A phenylalanine on a loop of the target sits ringed by heavy-chain side chains in the starting antibody Fv, at one edge of a site that spreads across neighbouring strands and loops. The target is a TfoX N-terminal domain-containing protein from a Gemmatimonadota bacterium, possibly just one domain of it. All structures and binding effects described here are computed, not measured.

Target sequence: MGFLCLRVEEQFFATCDHRTGELMVKLPRERVQELIDGGSAHPFAPSGQVFREWALVPERDEQRWAGLMAEARSFMEGT

Starting design: VH: EVQLVESGGGLVQPGGSLRLSCAASGFTLSKFFMSWVRQAPGKGLEWVSVIDDEGDIAYADSVKGRFTISRHNSKNTLYLQMNSLRAEDTAVYYCARLQFDGAVWGQGTTVTVSS VL: DIVMTQSPSFLSASVGDRVTITCRASQGVSSLWLAWYQQKPGKAPKLLIYAADNLESGVPSRFSGSGSGTEFTLTISSLQPEDFATYYCQQGSYTPPWTFGQGTKLEIK

Here is the predicted structure of the unmutated complex.
Amino acid sequence: MGFLCLRVEEQFFATCDHRTGELMVKLPRERVQELIDGGSAHPFAPSGQVFREWALVPERDEQRWAGLMAEARSFMEGT
Amino acid sequence: EVQLVESGGGLVQPGGSLRLSCAASGFTLSKFFMSWVRQAPGKGLEWVSVIDDEGDIAYADSVKGRFTISRHNSKNTLYLQMNSLRAEDTAVYYCARLQFDGAVWGQGTTVTVSS
Amino acid sequence: DIVMTQSPSFLSASVGDRVTITCRASQGVSSLWLAWYQQKPGKAPKLLIYAADNLESGVPSRFSGSGSGTEFTLTISSLQPEDFATYYCQQGSYTPPWTFGQGTKLEIK
């Protein structure tokens, strides 16, 4: 399998496709902006509208992705 | 047990307005990406709009400025307000919860825009 | 915007045939959100394949998906009479808007 999806109570908070090397992850909007400003993520902006709690992480890095997914899990469990 | 039920379709004249409703049961609607998808008679599926749990919204270019997606969290209901309707908006409108590994669709509600 | 183009738009085949339907994207799309749907007249679409190559529960094993990047395929290994339907690919994760292919109408001889 070339993909992974993580959920809390049926709501997904992270998906990645190891075949294409992209991670989509749900984080607090301030954290998403920090990642974008730091150059490590892109905004998710379908039809030009930014979805502020989602980050697209294009660089394949298993350890960094694991950390982001753990952050996302904590965010979802706190909400 | 997850279910979506659309309502509010009907016949309306060009330039008119209509509001569609989608009642969700078996899950909390406001926690998911929720979409409207339409299908004109004899045509393919066309995504119309999406709203996420934060309330961020996207629209297809063909409906921007005319349609508004919204929800009422305590009623667990999704809405599509359609203004300035045109003949080409004639379609069955589906409410859908589209996820990467699953999809829940309503049965659709029919909107006909005709003189 | 990403355009999803299906080929063929119309297909007529016999029971038992192997059928392949292709969906081509105008730019690279995520396999994670690439789905195939079956729709019969008067019914809502039914999910067949998710994440490009994963079979939805309850879907017969004669259906399979493959592909990545810009080209994806749905294959029916041995066509059955109940497979008369229109088939749609759908992408929904990378770039707006979330889009469907134009559909492939499969007719059984």
């Amino acid at each position: 399998m070339g993909f992974l999806c993580l959920r809390v109570e049926e709501q997904f908070f992270a998906t990645c496709d190891h075949r294409t090397g992209e991670l989509m992850v749900k984080l607090p909007r301030e954290r998403v902006q920090e990642l974008i400003d730091g150059g490590s993520a892109h905004p998710f902006a379908p039809s030009g509208q930014v979805f502020r709690e989602w980050a697209l992480v294009p660089e394949r890095d298993e350890q960094r992705w694991a950390g982001l997914m753990a952050e996302a899990r904590s965010f979802m469990e706190g909400t | 047990e997850v279910q979506l039920v659309e309502s509010g379709g009907g016949l309306v004249q060009p330039g008119g307005s209509l509001r569609l409703s989608c009642a969700a049961s078996g899950f909390t609607l406001s926690k998911f990406f929720m979409s409207w998808v339409r299908q004109a008679p004899g045509k393919g599926l066309e995504w119309v709009s999406v709203i996420d749990d934060e309330g961020d919204i996207a629209y297809a270019d063909s409906v921007k400025g005319r349609f508004t997606i919204s929800r009422h969290n305590s009623k667990n209901t999704l809405y599509l307000q359609m203004n300035s309707l045109r003949a080409e908006d004639t379609a069955v409108y589906y409410c859908a919860r589209l996820q990467f590994d699953g999809a829940v669709w309503g049965q659709g509600t029919t909107v006909t825009v005709s003189s | 915007d990403i355009v999803m183009t299906q080929s063929p738009s119309f297909l007529s085949a016999s029971v038992g045939d192997r059928v392949t339907i292709t969906c081509r994207a105008s730019q690279g799309v995520s396999s994670l959100w690439l789905a195939w749907y079956q729709q019969k007249p008067g019914k809502a679409p039914k999910l067949l394949i998710y994440a490009a190559d994963n079979l939805e529960s309850g879907v017969p094993s004669r259906f399979s998906g493959s592909g990545s990047g810009t080209e994806f395929t749905l294959t029916i290994s041995s066509l059955q009479p109940e497979d008369f339907a229109t088939y749609y690919c759908q992408q929904g994760s990378y770039t707006p808007p979330w889009t469907f292919g134009q559909g492939t109408k499969l007719e059984i001889k």

H: marks the binder's heavy chain and L: its light chain, while unprefixed residues belong to the target. Numbering runs sequentially along each chain. Each trial edits the best design so far, initially the starting design, and is compared with it.

Q: What does H:Asp56→Pro do in CDR-H2?

A: Predicted binding is reduced. The aspartate lies against Phe51 and holds Arg52 through a salt bridge and a backbone hydrogen bond. Proline's side chain can form neither bond, a likely cause, though the variant cannot be placed reliably.

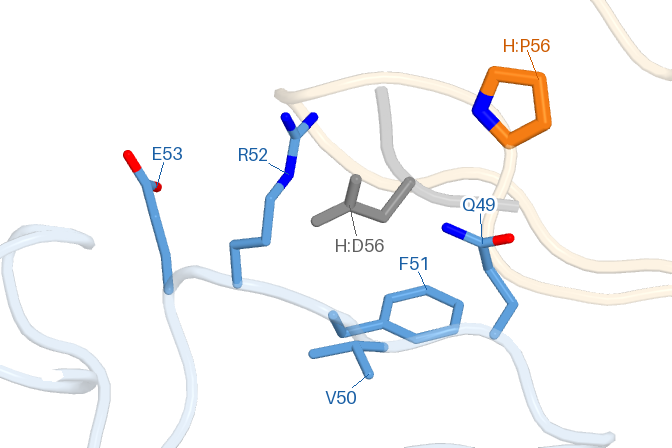
H:Asp56→Pro laid onto the earlier pose near Phe51 and Arg52, with the old side chain gray, the new one orange and target residues blue. Here and below, any dashes link polar atoms that lie close in one sampled model; the text follows the consensus of the predictions, so the two can differ.

Q: How does H:Phe33→Met in CDR-H1 fare together with L:Ser93→Met in CDR-L3?

A: The pair underperforms in silico. H:Phe33 nestles among Phe44, Phe51 and Trp54, whereas L:Ser93 only grazes Phe44. Losing an aromatic ring may matter, but the variant's placement is uncertain and the edits cannot be separated.

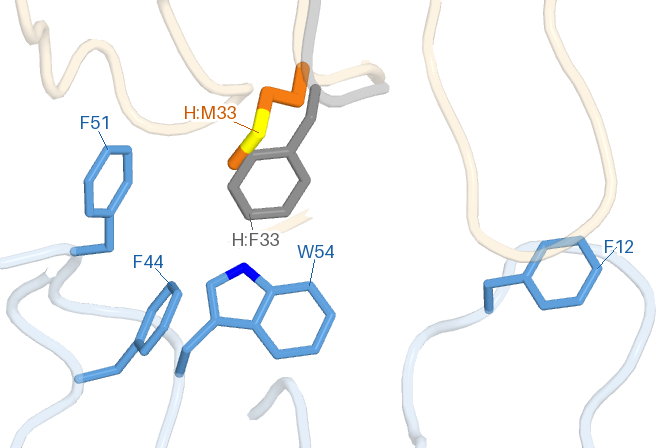
H:Phe33→Met with Phe44, Phe51 and Trp54.

Q: What follows from H:Asp52→Asn in CDR-H2?

A: The modelled interaction gets weaker. The aspartate rests against Phe51 without a salt bridge, and the variant has no dependable pose. The contacts do not explain why swapping acid for amide is costly.

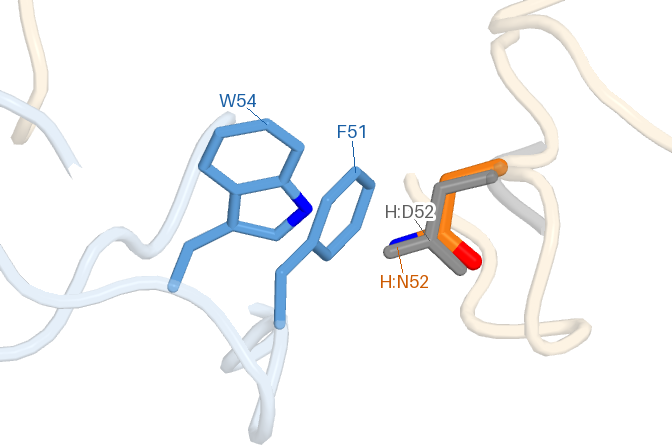
H:Asp52→Asn beside Phe51 and Trp54.

Q: What is the effect of H:Phe100→Leu in CDR-H3?

A: It reduces predicted binding. The ring covers Phe3 and Cys5, and the smaller leucine may cover this surface less well, although the model cannot settle on a complex.

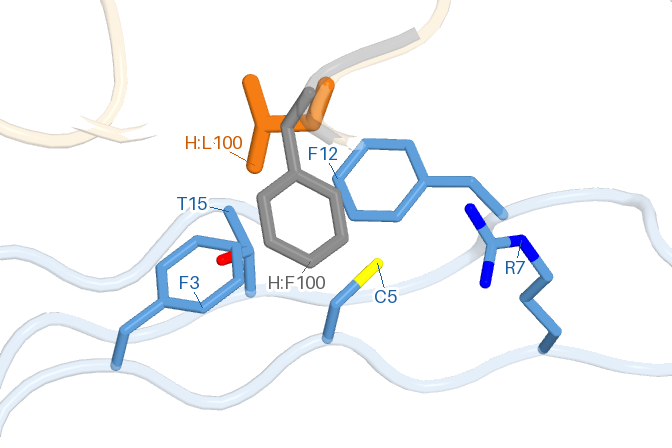
H:Phe100→Leu near Phe3, Cys5 and Phe12.

Q: How does H:Phe33→Ile perform?

A: It underperforms in silico, with no trustworthy pose. This edit comes alone, suggesting that greasiness is insufficient here: Phe44, Phe51 and Trp54 probably favor a flat aromatic partner.

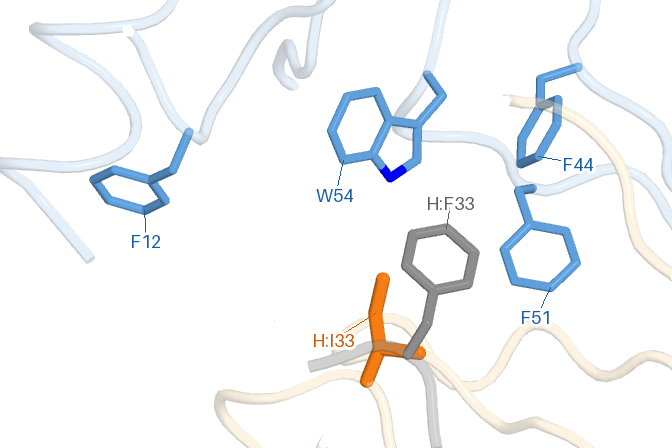
H:Phe33→Ile with Phe44, Phe51 and Trp54.

Q: What happens with H:Asp53→Asn in CDR-H2?

A: Predicted binding is reduced. The aspartate hydrogen-bonds to Gln11 and pairs with Lys26, despite the like charge of nearby Glu53. The variant's position is unresolved, but the salt bridge, impossible for asparagine, plausibly outweighs that repulsion.

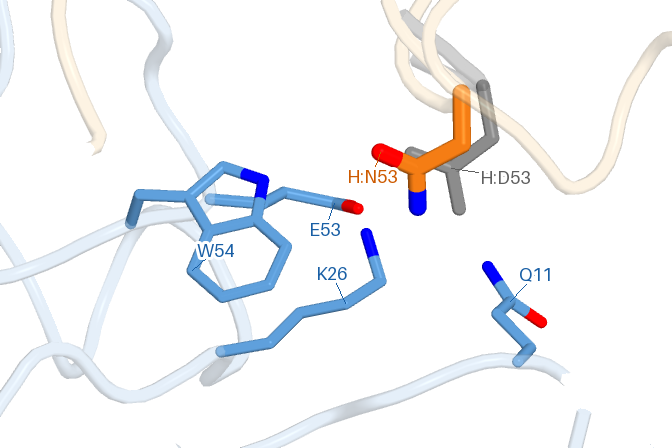
H:Asp53→Asn laid onto the earlier pose, near Gln11, Lys26 and Glu53.

Q: Where does L:Trp98→Leu in CDR-L3 lead?

A: Predicted binding is essentially unchanged, and the starting design stays. Leucine gives up tryptophan's contact with Phe44, but L:Thr95 now reaches that ring and L:Trp33 meets Thr15, perhaps compensating.

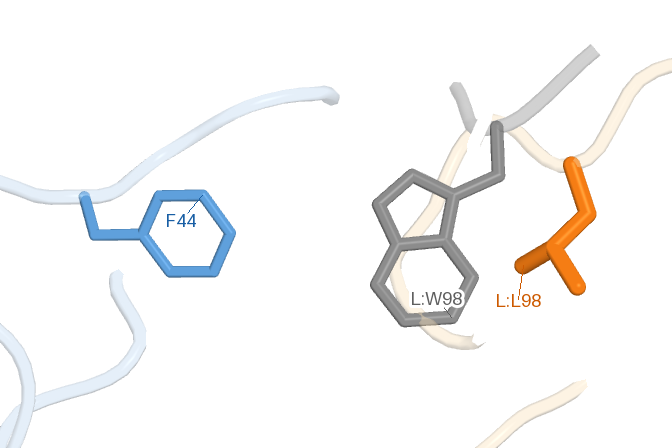
L:Trp98→Leu near Phe44.

Q: What does L:Pro96→Ser do in the same loop?

A: The modelled interaction gets much stronger, making this the best design so far. Proline lies along Ala45, Pro46 and Ser47, while serine forms a backbone-to-backbone hydrogen bond with Ser47. Removing the ring frees a backbone NH and loosens the loop, which may improve the fit. Elsewhere, H:Phe100 shifts from Cys5 to Phe12 and Met24.

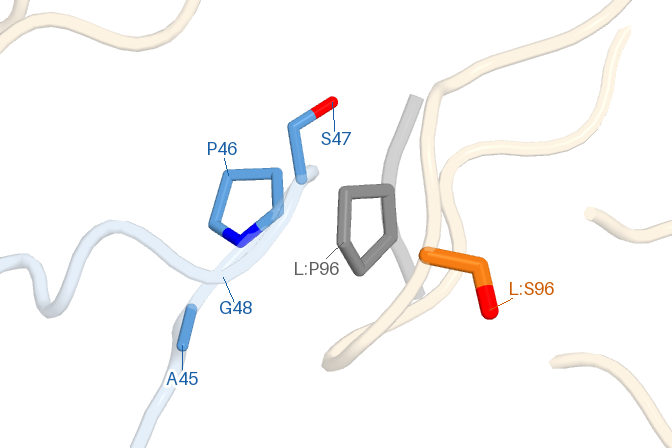
L:Pro96→Ser beside Ala45, Pro46 and Ser47.

Q: How do H:Glu54→Ala in CDR-H2 and H:Gln99→Met in CDR-H3 fare together?

A: They outperform in silico, and both are carried forward. Alanine gives up a salt bridge with Arg29 but removes an acid from beside Glu53. Methionine keeps glutamine's contact with Phe12, using a less polar side chain. H:Asp53 also gains a hydrogen bond to Trp54 and eases away from Glu53. Less repulsion or better hydrophobic matching could be responsible, but neither edit is isolated.

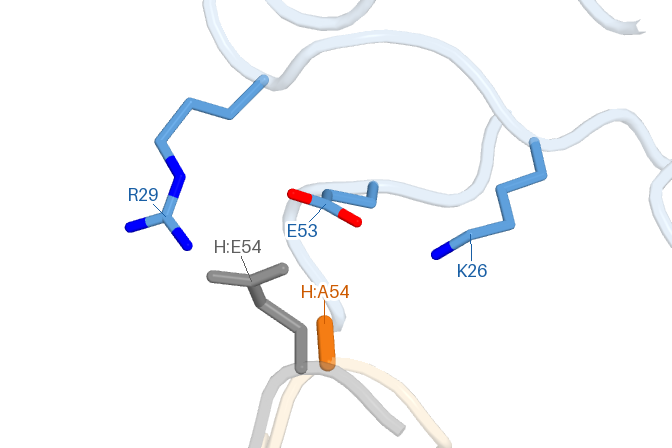
H:Glu54→Ala with Lys26, Arg29 and Glu53.

Q: What comes of L:Trp98→Tyr?

A: The modelled interaction gets weaker. Tryptophan now leans on Pro46, whereas tyrosine finds no lasting contact, and hydrogen bonds elsewhere to Trp54 and Glu22 disappear. Since leucine was tolerated in the starting design, this position's importance may depend on its surroundings.

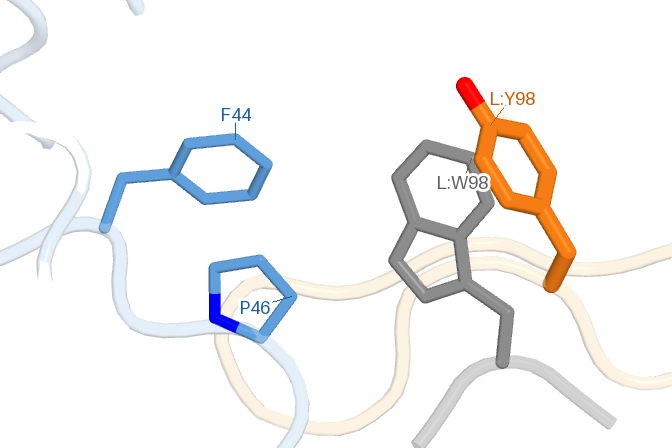
L:Trp98→Tyr near Phe44 and Pro46.

Q: What about H:Asp56→Ala?

A: Predicted binding is greatly reduced. Alanine still touches Phe51 but loses both the salt bridge and the hydrogen bond to Arg52, while H:Asp53 lets go of Trp54. The grip on Arg52 appears to be the aspartate's main contribution.

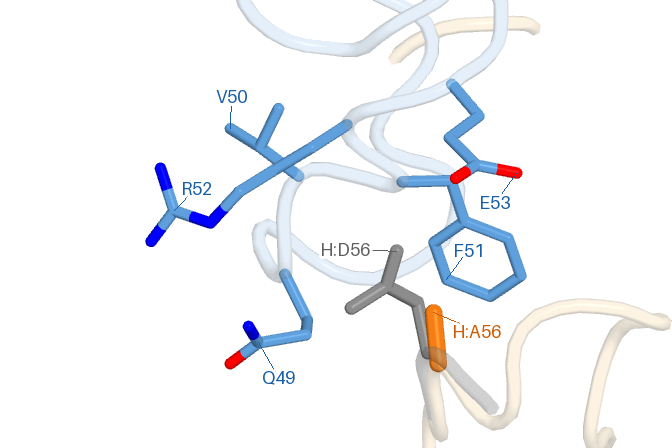
H:Asp56→Ala beside Phe51 and Arg52.

Q: And H:Asp56→Trp?

A: This underperforms in silico, though less severely than alanine. The indole lies against Phe51 and Arg52 without either polar bond. Its broad surface may recover something, but every replacement tried points to the value of the acid.

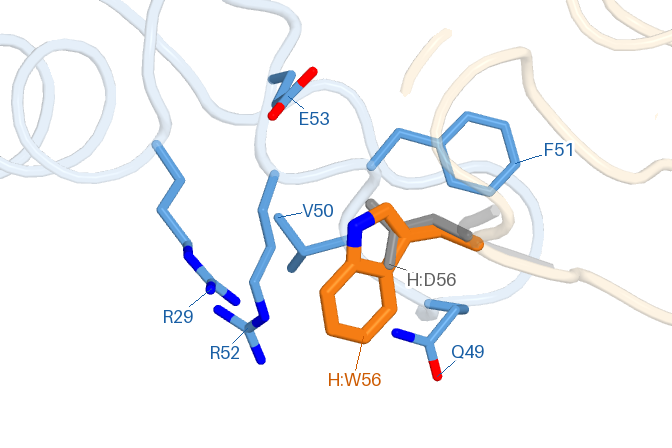
H:Asp56→Trp beside Phe51 and Arg52.

Q: What does H:Tyr59→Thr do in CDR-H2?

A: Predicted binding holds level, and the edit is not kept. The backbone hydrogen bond to Ser47 fades to a light touch, while H:Asp56 lies closer against Arg52. Neither that bond nor the tyrosine ring seems essential.

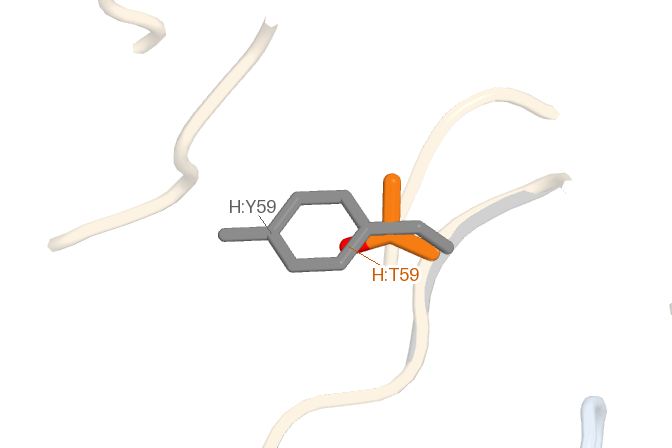
H:Tyr59→Thr, with no target residue close enough to draw.

Q: How does L:Thr95→Arg fare in CDR-L3?

A: It performs about equally in silico and is set aside. Threonine skims Ala45, Ser47 and Gly48, and arginine skims only Ala45, finding no acidic partner. L:Tyr94 loses its hydrogen bond to Glu22 with no evident net cost.

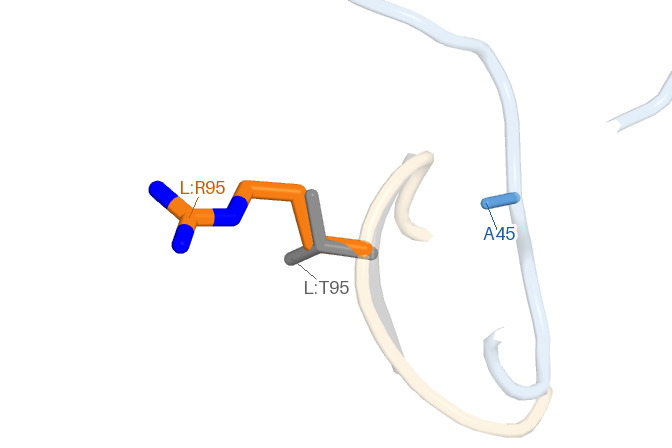
L:Thr95→Arg near Ala45.

Q: What results from H:Ile57→Thr in CDR-H2?

A: Predicted binding is about the same, so isoleucine stays. Both side chains merely brush Gln49 and Phe51, which probably explains why polarity matters little here.

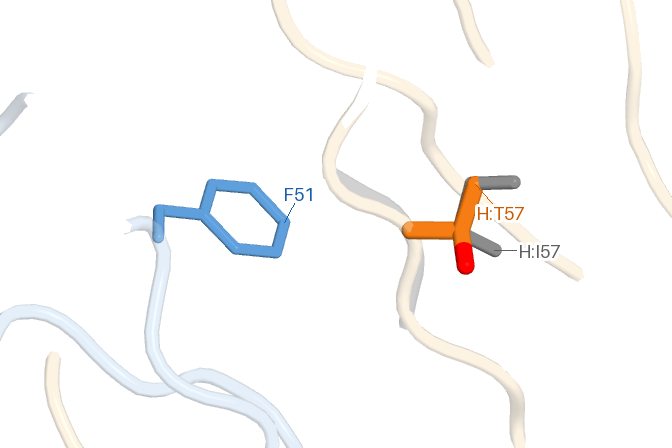
H:Ile57→Thr near Phe51.

Q: What do H:Ile57→Val and L:Ser96→Ile do together?

A: The modelled interaction gets much weaker. Both positions have only faint contacts before and after; even the serine's bond to Ser47 is no longer evident beforehand. Farther off, H:Thr28 and H:Lys31 lose contacts with Glu10, and H:Asp53 approaches Glu53 again. Because H:Ile57 tolerated threonine, a bulky, branched residue at L:96 is the likelier cause, though it is not tested alone.

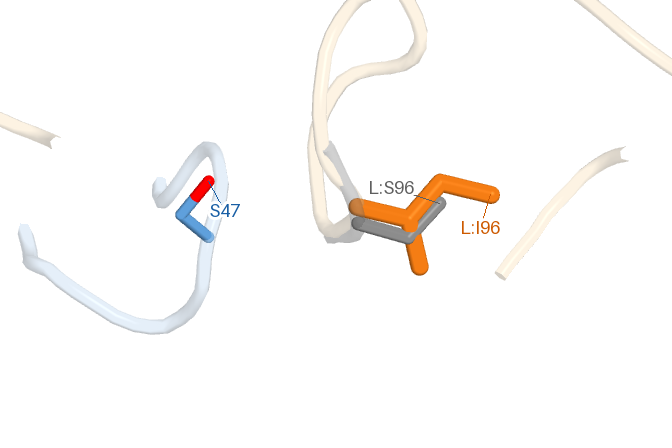
L:Ser96→Ile near Ser47.

Q: What is the effect of L:Tyr94→Ser in CDR-L3?

A: Predicted binding is improved, and this becomes the best design so far. Serine gives up tyrosine's contacts with Glu22 but still touches Phe44 and Leu56 and keeps the backbone hydrogen bond with Ala45. L:Trp98 now reaches Phe44 and L:Leu32 reaches Thr15, suggesting that the smaller side chain lets the light chain settle better.

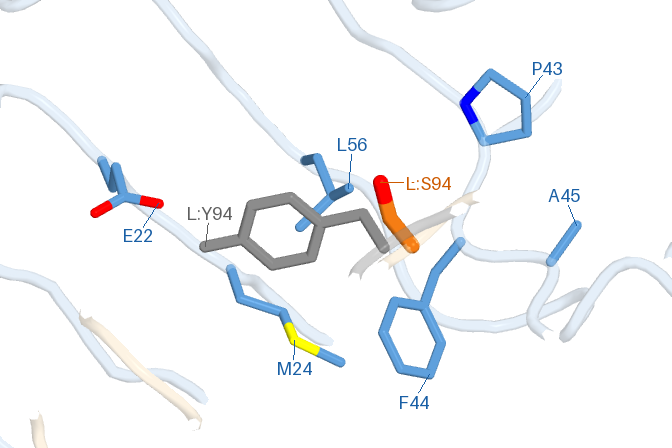
L:Tyr94→Ser with Glu22, Phe44, Ala45 and Leu56.

Q: How does H:Phe33→Trp perform with L:Thr95→Asn?

A: The modelled interaction barely changes, and neither edit is kept. Tryptophan meets the same Met24, Phe44, Phe51 and Trp54 as phenylalanine, consistent with an aromatic preference, while asparagine stays peripheral. New hydrogen bonds from CDR-H2 to Gln49 may be offset by lost light-chain contacts with Thr15 and Met24.

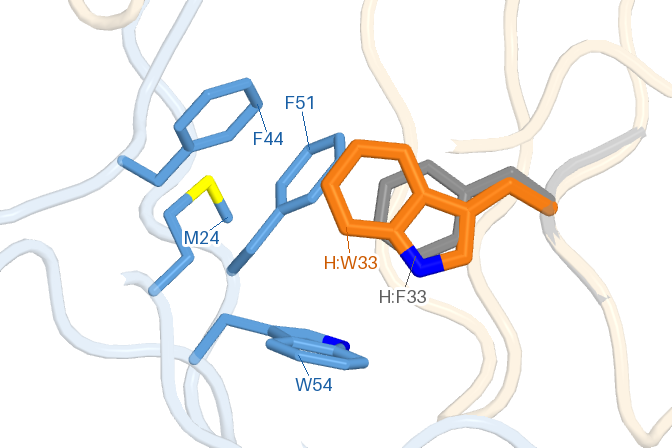
H:Phe33→Trp among Met24, Phe44, Phe51 and Trp54.

The best design overall carries H:Glu54→Ala, H:Gln99→Met, L:Tyr94→Ser and L:Pro96→Ser. It far outperforms the starting design in silico, and its interface is modelled with confidence.

Final design: VH: EVQLVESGGGLVQPGGSLRLSCAASGFTLSKFFMSWVRQAPGKGLEWVSVIDDAGDIAYADSVKGRFTISRHNSKNTLYLQMNSLRAEDTAVYYCARLMFDGAVWGQGTTVTVSS VL: DIVMTQSPSFLSASVGDRVTITCRASQGVSSLWLAWYQQKPGKAPKLLIYAADNLESGVPSRFSGSGSGTEFTLTISSLQPEDFATYYCQQGSSTSPWTFGQGTKLEIK

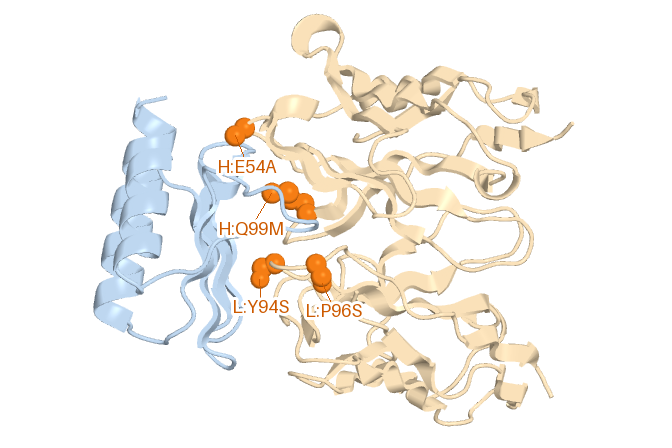
The whole final complex, with the target pale blue, the binder pale orange and the side chains that differ from the start as orange spheres.

Against this target, the predictions favor an aromatic core flanked by well-placed acids. H:33 suits an aromatic ring facing Met24, Phe44, Phe51 and Trp54, and H:100 does better with phenylalanine than leucine. Aspartate is preferred at H:56 for Arg52, at H:53 for Lys26 and Gln11, and, for unclear reasons, at H:52. Alanine at H:54 beside Glu53 and methionine at H:99 against Phe12 are favored as a pair.

In CDR-L3, the predictions favor small serines at L:94 and L:96, along the target loop from Phe44 to Ser47, with tryptophan retained at L:98. H:57, H:59 and L:95 look more permissive. They argue against removing the paired aspartates, trading the core aromatics for aliphatic side chains, and placing proline, or probably isoleucine, at L:96.